# Design review: an antibody Fv against an Emiliania huxleyi PUB domain protein

The target is a PUB domain-containing protein from Emiliania huxleyi, and the sequence used may be a single domain of it.

Target sequence: MTEALRSHVRALRAESGEKFDAALDTCKTLLQNVLEQPDEAKFRTIRLGNAAFHQRLGQFPSGIALLRSLGFEDANAADGSPGGDGLPAYLALPASS

Starting Fv: VH: QVQLVQSGAEVKKPGSSVKVSCKASGGTFSDLSISWVRQAPGQGLEWMGWILPEPGTTNYAQKFQGRVIITADESSNTAYMELNSLKSEDTAVYYCAKEAVNLLDYNVLGDPPILDIWGQGTMVTVSS VL: DIVLTQTPLSLPVSLGDQASISCRSSQSLLDSLGNTYLHWYLQKPGQSPKLLIYKVSNRYSGVPDRFSGSGSGTDFTLKISRVEAEDLGVYFCSQSDDGGYVTFGAGTKLELK

Here is the predicted structure of the unmutated complex.
């Protein structure tokens, strides 16, 4: 775990409080899905409006920052097309990651 | 248990706007994902868009882009749907609904939305 | 765009009958992971839709076991083994996709003969 990742995890704990274990487990599951099935496009796109994702991780700024530090990029289309300004509708992990 | 209660029926003239409210209770408002869906008489249901009340992120169906504004007020636990430039074709019942969480056999991390709790609906009539 | 076609549009029944409602999708709803996001709702007169079945065959909490869903690909069925008065109303099939978009069928009215 890099120093940057460690810093984001520490910040996530401060933001999430009692929800920290669920938030961290969500991040681990997202990464495990990508590692186990790297060619599956569904695992490389996160809809930020997903209520379960939001409840577990997406509501926390450090949770979003942690995903970005792992290579997820802002997108406004489900296929991972680049997004506009502000908080995006999706996060997408490029195939080269 | 989350409950969604909507504002009352409205009668509007063509060219005007309507703003429908959806008040949430029985849960944490900032945890919800709220969709708006309408139903014209004799027609199917049409999804209009969704909002995450915190931080206010929205996404709209293409048909309504530019005419619909979905907002939320965390201090009152209320979401709003405003539809502008009303036409007679906009006569419908407008519903708010929340996205389900923690359903059995449902991959909440990757599954598309399922709308489990709906408001009672708001009739909007557009007539000259 | 996905179109859901329901048949019949009106289904007259007697109480105690078995009822069957069909939903056909314009394209397969089977995704790359083997999942299918086809749902059923009941809307009673003057009420909002209520979720009955999600992901083809899963009953939502509190839904009686006389309701069952089945199907795959493009063809889906909702069955009611013994129709009760509280089951009367309009049934909608619905699908949702990875982009978070939701579409609905036009509905099937279950009504007394």
């Amino acid at each position: 775990m890099t120093e940057a990742l460690r810093s984001h995890v520490r910040a996530l704990r401060a933001e999430s409080g009692e929800k920290f274990d669920a938030a961290l487990d969500t991040c681990k599951t997202l990464l495990q899905n990508v590692l186990e099935q790297p060619d599956e496009a569904k695992f490389r796109t996160i809809r930020l409006g997903n209520a379960a994702f939001h409840q577990r991780l997406g509501q926390f700024p450090s949770g979003i920052a942690l995903l970005r530090s792992l290579g997820f990029e802002d997108a406004n289309a489900a296929d991972g097309s680049p997004g506009g300004d502000g908080l995006p509708a999706y996060l997408a992990l490029p195939a080269s990651s | 248990q989350v409950q969604l209660v909507q504002s009352g029926a409205e009668v509007k003239k063509p060219g005007s706007s309507v703003k429908v409210s959806c008040k949430a209770s029985g849960g944490t408002f900032s945890d919800l994902s709220i969709s708006w869906v309408r139903q014209a008489p004799g027609q199917g249901l049409e999804w209009m868009g969704w909002i995450l009340p915190e931080p206010g992120t929205t996404n709209y169906a293409q048909k309504f882009q530019g005419r619909v504004i979905i907002t939320a007020d965390e201090s009152s636990n209320t979401a709003y749907m405003e539809l502008n430039s009303l036409k007679s074709e906009d006569t419908a019942v407008y519903y708010c609904a929340k996205e389900a969480v923690n359903l059995l056999d449902y991959n909440v991390l990757g599954d598309p939305p399922i709308l489990d709790i709906w408001g009672q609906g708001t009739m909007v009539t557009v007539s000259s | 765009d996905i179109v859901l076609t329901q048949t019949p549009l009106s289904l007259p029944v007697s109480l105690g009958d078995q009822a069957s409602i069909s939903c056909r999708s314009s394209q397969s709803l089977l995704d790359s992971l083997g999942n299918t996001y086809l749902h059923w709702y009941l809307q009673k007169p003057g009420q909002s839709p209520k979720l009955l079945i999600y992901k083809v065959s899963n009953r939502y909490s509190g839904v009686p076991d006389r309701f069952s869903g089945s199907g795959s690909g493009t063809d889906f069925t909702l069955k009611i083994s013994r129709v009760e008065a509280e089951d009367l109303g309009v049934y909608f099939c619905s699908q949702s996709d990875d982009g978070g978009y939701v579409t609905f069928g036009a509905g099937t009215k279950l009504e007394l003969k």

The site runs from a charged patch at Glu40 and Lys42, through the Arg47 to Gln59 segment, to a glycine-rich loop leading into Tyr90. Binder residues carry H: for the heavy chain or L: for the light chain, and target residues have no prefix. Numbering is sequential along each chain.

All structures and binding effects described here are computed predictions, and none comes from a laboratory measurement. Each round modifies the template, meaning the best design so far.

## The Tyr90 edge and the Lys42 patch

Round 1 makes L:Gly100Gln in CDR-L3, where the glycine only grazes Arg47. The replacement is predicted to be tolerated, with no clear change, so the template stays. The glutamine brushes Ala77 and Tyr90, probably too lightly to matter. Elsewhere, CDR-H3 gains contacts while L:Asp98 loses its salt bridge to Lys42.

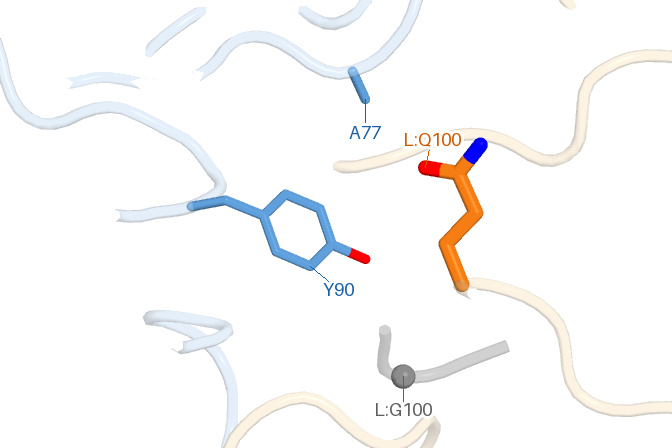
L:Gly100Gln near Ala77 and Tyr90, with the old binder laid onto the new pose, the old side chain gray, the new one orange and target residues blue. The close-ups each come from a single predicted structure, whose polar contacts are dashed; a bond that most other predictions lack is treated as absent in the text.

Round 2 combines H:Thr58Tyr + L:Gly99Gln. The CDR-H2 threonine has no consistent contact, while the CDR-L3 glycine hydrogen-bonds to Tyr90 through its backbone. Predicted to be advantageous, the pair becomes the template. The glutamine keeps that bond and also lies against Tyr90, and the tyrosine skims Pro82, Gly84 and Ala89. Covering more of this edge plausibly helps, though neither replacement is tested alone.

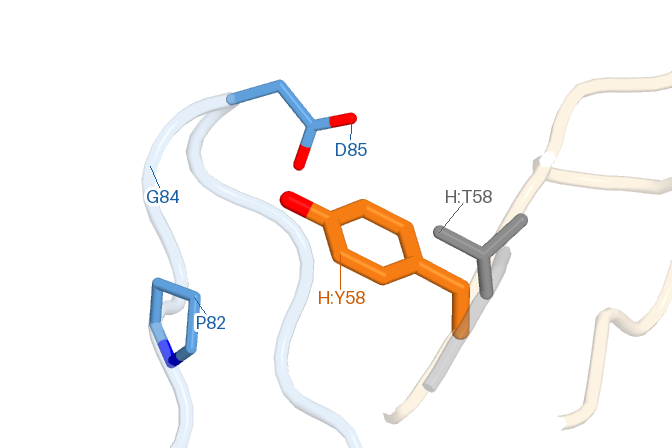
H:Thr58Tyr beside Pro82, Gly84 and Asp85.

Round 3 tries L:Leu33Trp in CDR-L1, whose leucine rests against Glu40, Lys42 and Phe43. This is predicted to be damaging and is not kept. Tryptophan retains Phe43 and reaches Asn33 but leaves the charged residues, suggesting that the bulky ring fits this patch poorly. The L:Asp98 salt bridge also goes, although round 1 loses it at no net cost.

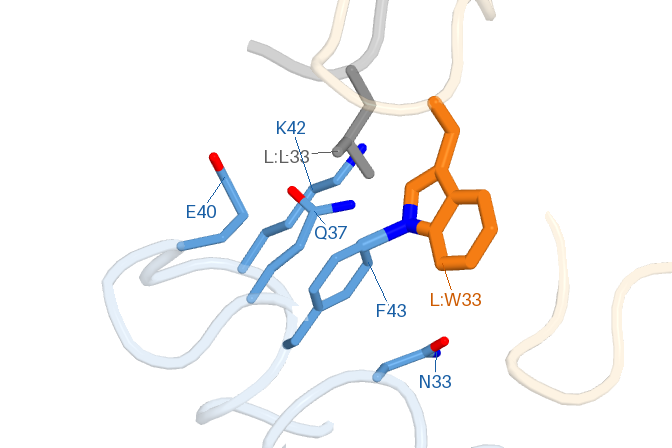
L:Leu33Trp with Asn33, Gln37, Glu40, Lys42 and Phe43.

## The heavy chain around His54 and Leu87

Round 4 introduces H:Pro55Tyr at a CDR-H2 proline that leans on Leu87. It is predicted to be severely damaging, and the template stands. No reliable binding arrangement emerges, so contacts cannot explain the result. Proline's rigidity may help shape the loop in this template.

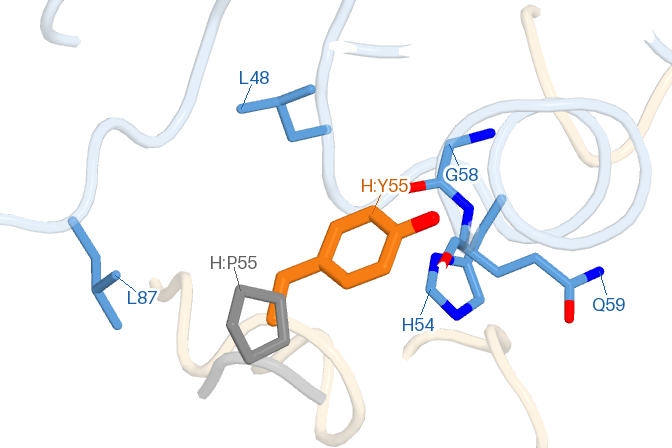
H:Pro55Tyr laid onto the earlier pose, near Leu48, His54, Gly58, Gln59 and Leu87.

Round 5 applies H:Asp31Gln + H:Ser33Leu + H:Tyr106Asp + L:Gln99Val. In CDR-H1, the aspartate lightly touches Ala51, His54 and Gln59, and the serine meets Ala51 and hydrogen-bonds to the Gly49 backbone. The CDR-H3 tyrosine lies against Arg56, and the glutamine against Tyr90. The set is predicted to be strongly damaging and is dropped. The complex is too uncertain to interpret, though leucine's inability to make the serine's hydrogen bond is one possible cause.

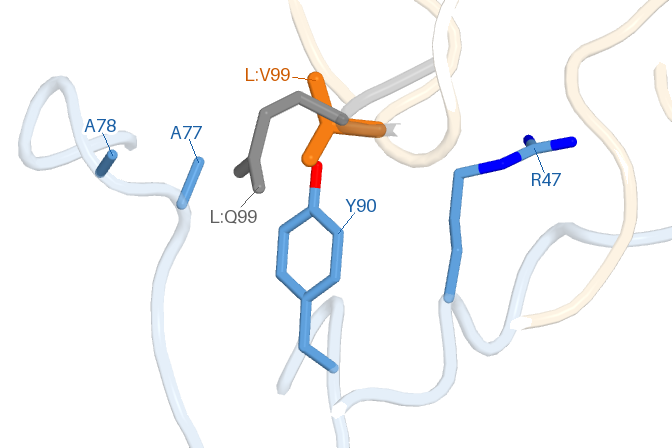
L:Gln99Val laid onto the earlier pose, near Arg47, Ala77, Ala78 and Tyr90.

Round 6 returns to the proline on Leu87 with H:Pro55Leu. This too is predicted to be very damaging, leaving the template unchanged. The binder cannot be placed with confidence, which suggests that a hydrophobic side chain alone does not substitute for proline.

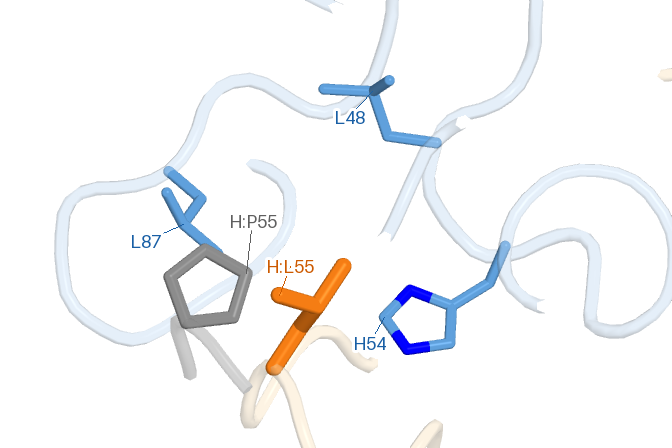
H:Pro55Leu with Leu48, His54 and Leu87.

Round 7 makes H:Glu54Thr + H:Pro55Tyr + H:Leu104Pro + L:Leu33Asp. Beforehand, H:Glu54 grazes His54, H:Pro55 meets Leu87, H:Leu104 in CDR-H3 has no lasting contact, and L:Leu33 covers Glu40, Lys42 and Phe43. The combination is predicted to be advantageous, and all of it enters the template.

H:Thr54 now packs against His54. H:Tyr55 touches His54 and Leu87, hydrogen-bonds to the Gly58 and Gln59 backbones, and makes a main-chain bond with Gly84. L:Asp33 keeps Phe43 and forms a salt bridge with Lys42, while H:Thr57, H:Asn59 and H:Gln65 gain contacts along the glycine-rich loop. Given round 4, the tyrosine apparently depends on its companions. The smaller neighbour H:Thr54 may let it settle, but no variant isolates this.

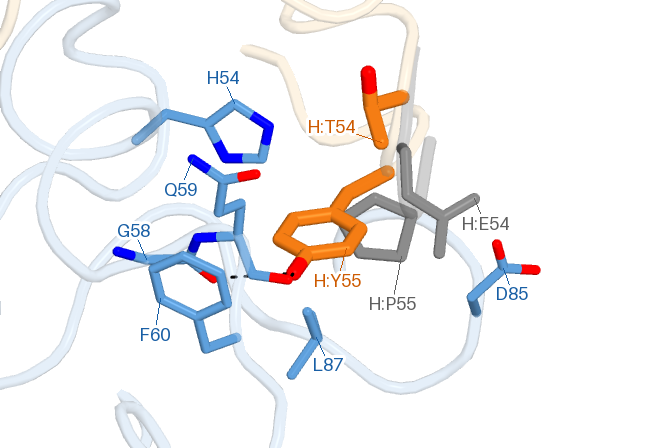
H:Glu54Thr + H:Pro55Tyr with His54, Gly58, Gln59, Phe60, Asp85 and Leu87.

## CDR-H3 and the target helices

Round 8 tests H:Asn59Gln + H:Leu109His + H:Gly110Ser + L:Asp98Pro. The asparagine touches Ala77 and hydrogen-bonds to Tyr90, and the leucine sits on Thr29 and Leu30. The glycine backbone bonds to Asn50, and the aspartate pairs with Lys42. Together the replacements are predicted to be tolerated but neutral, and are not adopted. Histidine preserves the helix contacts and adds Thr26, while proline touches Lys42 without a salt bridge. Glutamine and serine make only glancing contacts. New packing may offset the lost polar bonds.

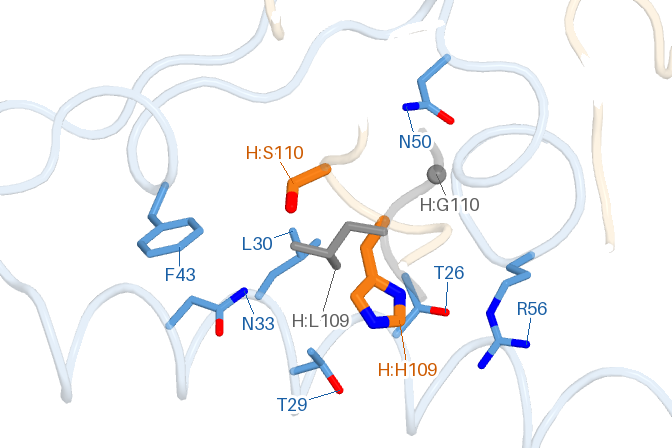
H:Leu109His + H:Gly110Ser near Thr26, Thr29, Leu30, Phe43 and Asn50.

In round 9, H:Val101Ala shortens a side chain lying against Ala51 and Ala52. The replacement is predicted to be advantageous and is carried forward. Alanine touches only Ala51. Meanwhile H:Thr54 gains a hydrogen bond to His54, and H:Tyr55 trades its Gly84 bond for packing against Gly58. Less bulk here may let CDR-H2 seat better.

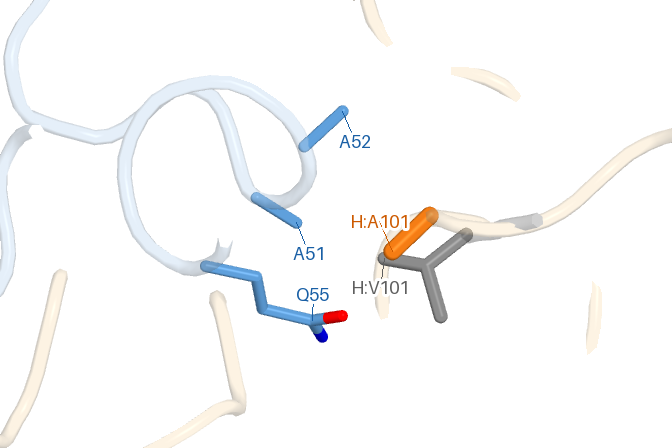
H:Val101Ala facing Ala51, Ala52 and Gln55.

## CDR-H2 across Gly49 and the glycine-rich loop

Round 10 makes H:Trp50Ile, replacing a ring that spans Arg47, Gly49, Ala89 and Tyr90. Predicted to be severely damaging, it is discarded. The modelled complex is unreliable, but isoleucine is probably too small to bridge these separate stretches of the target.

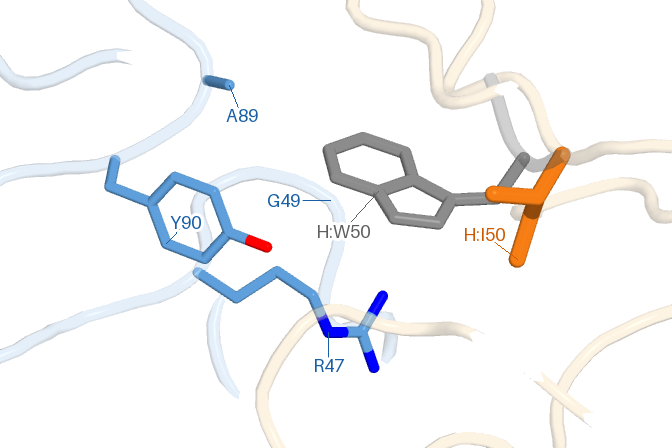
H:Trp50Ile with Arg47, Gly49, Ala89 and Tyr90.

Round 11 pairs H:Tyr58Trp + H:Gly110Thr. The tyrosine hydrogen-bonds to the Pro82 backbone and lies over Gly83 and Gly84, while the CDR-H3 glycine skims Asn50, Ala52 and Phe53. The pair is predicted to be highly damaging, so the template stays. Tryptophan shifts to Ser81 and Pro82 without the hydrogen bond, threonine meets Lys42 and Phe43, and H:Tyr106 and H:Val108 lose their bonds to Arg56. Either the missing tyrosine hydroxyl or a CDR-H3 displaced by the branched threonine could be responsible.

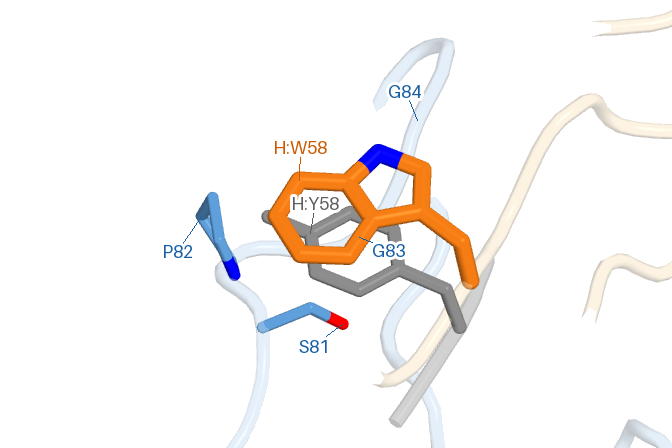
H:Tyr58Trp along Ser81, Pro82, Gly83 and Gly84.

Round 12 brings H:Leu32Phe + H:Leu52Asn. The first leucine, in CDR-H1, has no stable target contact, and the second rests on Gly49 and His54. This variant is predicted to be strongly damaging and is set aside. Phenylalanine just reaches Ala51 and His54, while asparagine keeps only Gly49. H:Trp50 also loses Ala89. Reduced hydrophobic cover of His54 is a plausible cause, as is crowding by the new ring.

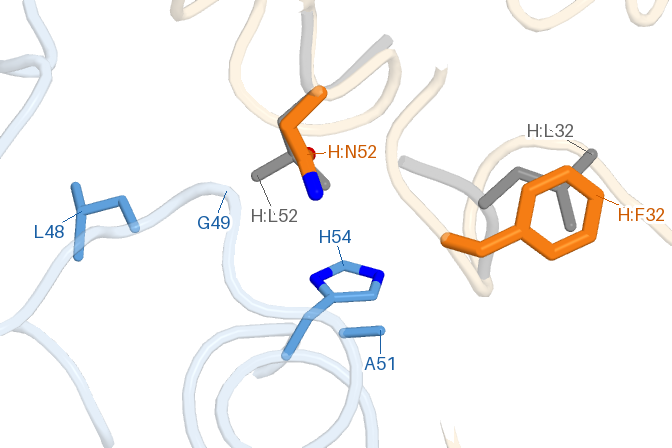
H:Leu32Phe + H:Leu52Asn near Leu48, Gly49, Ala51 and His54.

Round 13 examines H:Thr54Tyr, where threonine both touches and hydrogen-bonds to His54. It is predicted to be tolerated without real gain, and threonine remains. Tyrosine lies against His54 and Gln59 and bonds to the Gln59 backbone. H:Asp31 gains contact with His54 as H:Ser30 and H:Tyr55 lose theirs, so the exchanges seem to balance.

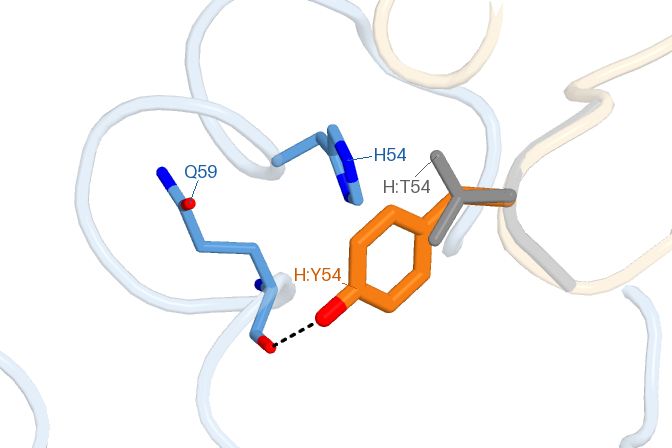
H:Thr54Tyr beside His54 and Gln59.

## Polar contacts around Asn50

Round 14 applies H:Tyr106Gly + H:Asp111Tyr + L:Asp31Lys + L:Gln99Arg. H:Tyr106 touches Ala52 and bonds to Arg56, and the H:Asp111 backbone bonds to Asn50. L:Asp31 forms a salt bridge with Lys42, and L:Gln99 engages Tyr90. The group is predicted to be very damaging and is not retained. Without a dependable complex, the cause cannot be assigned, although a lysine facing Lys42 would be expected to repel it.

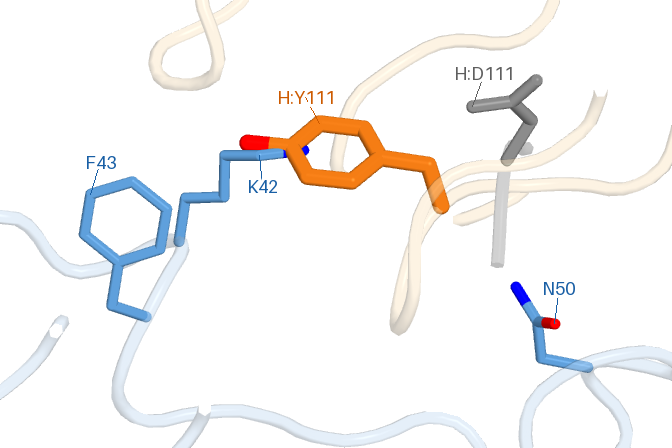
H:Asp111Tyr laid onto the earlier pose, near Lys42, Phe43 and Asn50.

Round 15 makes H:Ser33Asp at the serine that meets Ala51 and bonds to the Gly49 backbone. The replacement is predicted to be severely damaging, and the serine stays. No trustworthy pose results. Aspartate probably fails to replace the hydroxyl as a hydrogen-bond donor and puts charge in a tight space.

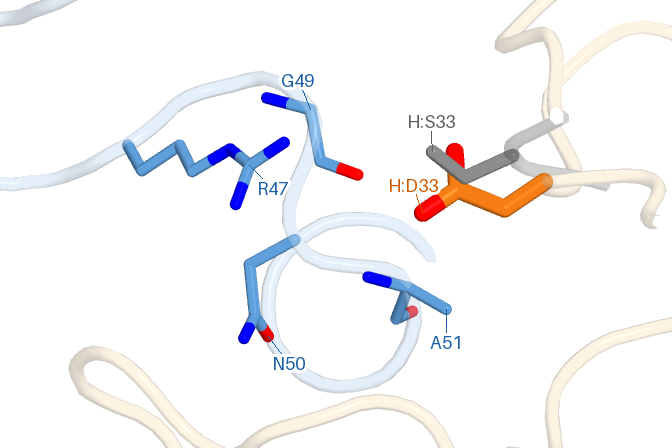
H:Ser33Asp with Arg47, Gly49, Asn50 and Ala51.

## The whole interface

The best design is the template from round 9. It has a confidently modelled interface and is predicted to be far better than the start. It carries H:Glu54Thr + H:Pro55Tyr + H:Thr58Tyr + H:Val101Ala + H:Leu104Pro + L:Leu33Asp + L:Gly99Gln.

Final Fv: VH: QVQLVQSGAEVKKPGSSVKVSCKASGGTFSDLSISWVRQAPGQGLEWMGWILPTYGTYNYAQKFQGRVIITADESSNTAYMELNSLKSEDTAVYYCAKEAANLPDYNVLGDPPILDIWGQGTMVTVSS VL: DIVLTQTPLSLPVSLGDQASISCRSSQSLLDSDGNTYLHWYLQKPGQSPKLLIYKVSNRYSGVPDRFSGSGSGTDFTLKISRVEAEDLGVYFCSQSDDQGYVTFGAGTKLELK

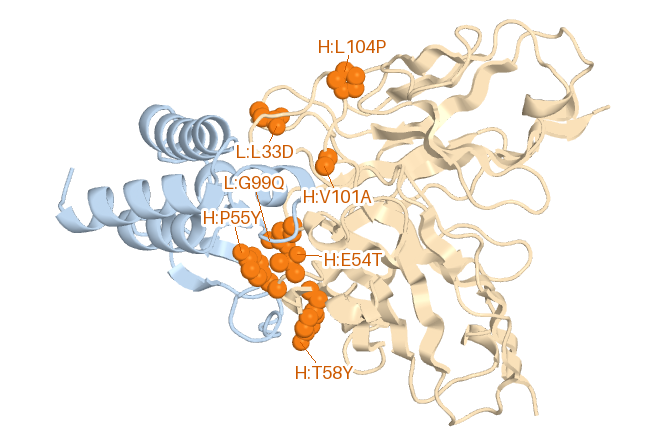
The final complex, with the target pale blue, the binder pale orange and side chains that differ from the start as orange spheres.

The predictions favor a close fit around Gly49 and Ala51: a broad aromatic ring at H:Trp50, a small hydroxyl at H:Ser33 and little bulk at H:Ala101. Single replacements support each of these. H:Glu99 supplies a nearby salt bridge to Arg47 but is never varied.

On the less direct evidence of combined replacements, they favor hydrophobic H:Leu52 against His54, tyrosines that bond to target backbone at H:Tyr55 and H:Tyr58, H:Tyr106 at Arg56, and L:Gln99 against Tyr90. Lys42 appears to suit acidic partners such as L:Asp31 and L:Asp33. There is some latitude at H:Thr54 and H:Leu109.

The predictions argue against shrinking H:Trp50, putting charge at H:Ser33, placing tryptophan at L:Asp33 and, less certainly, facing Lys42 with a positive charge. They also disfavor replacing H:Pro55 by itself with leucine or tyrosine, so H:Tyr55 is best carried together with the replacements that accompany it.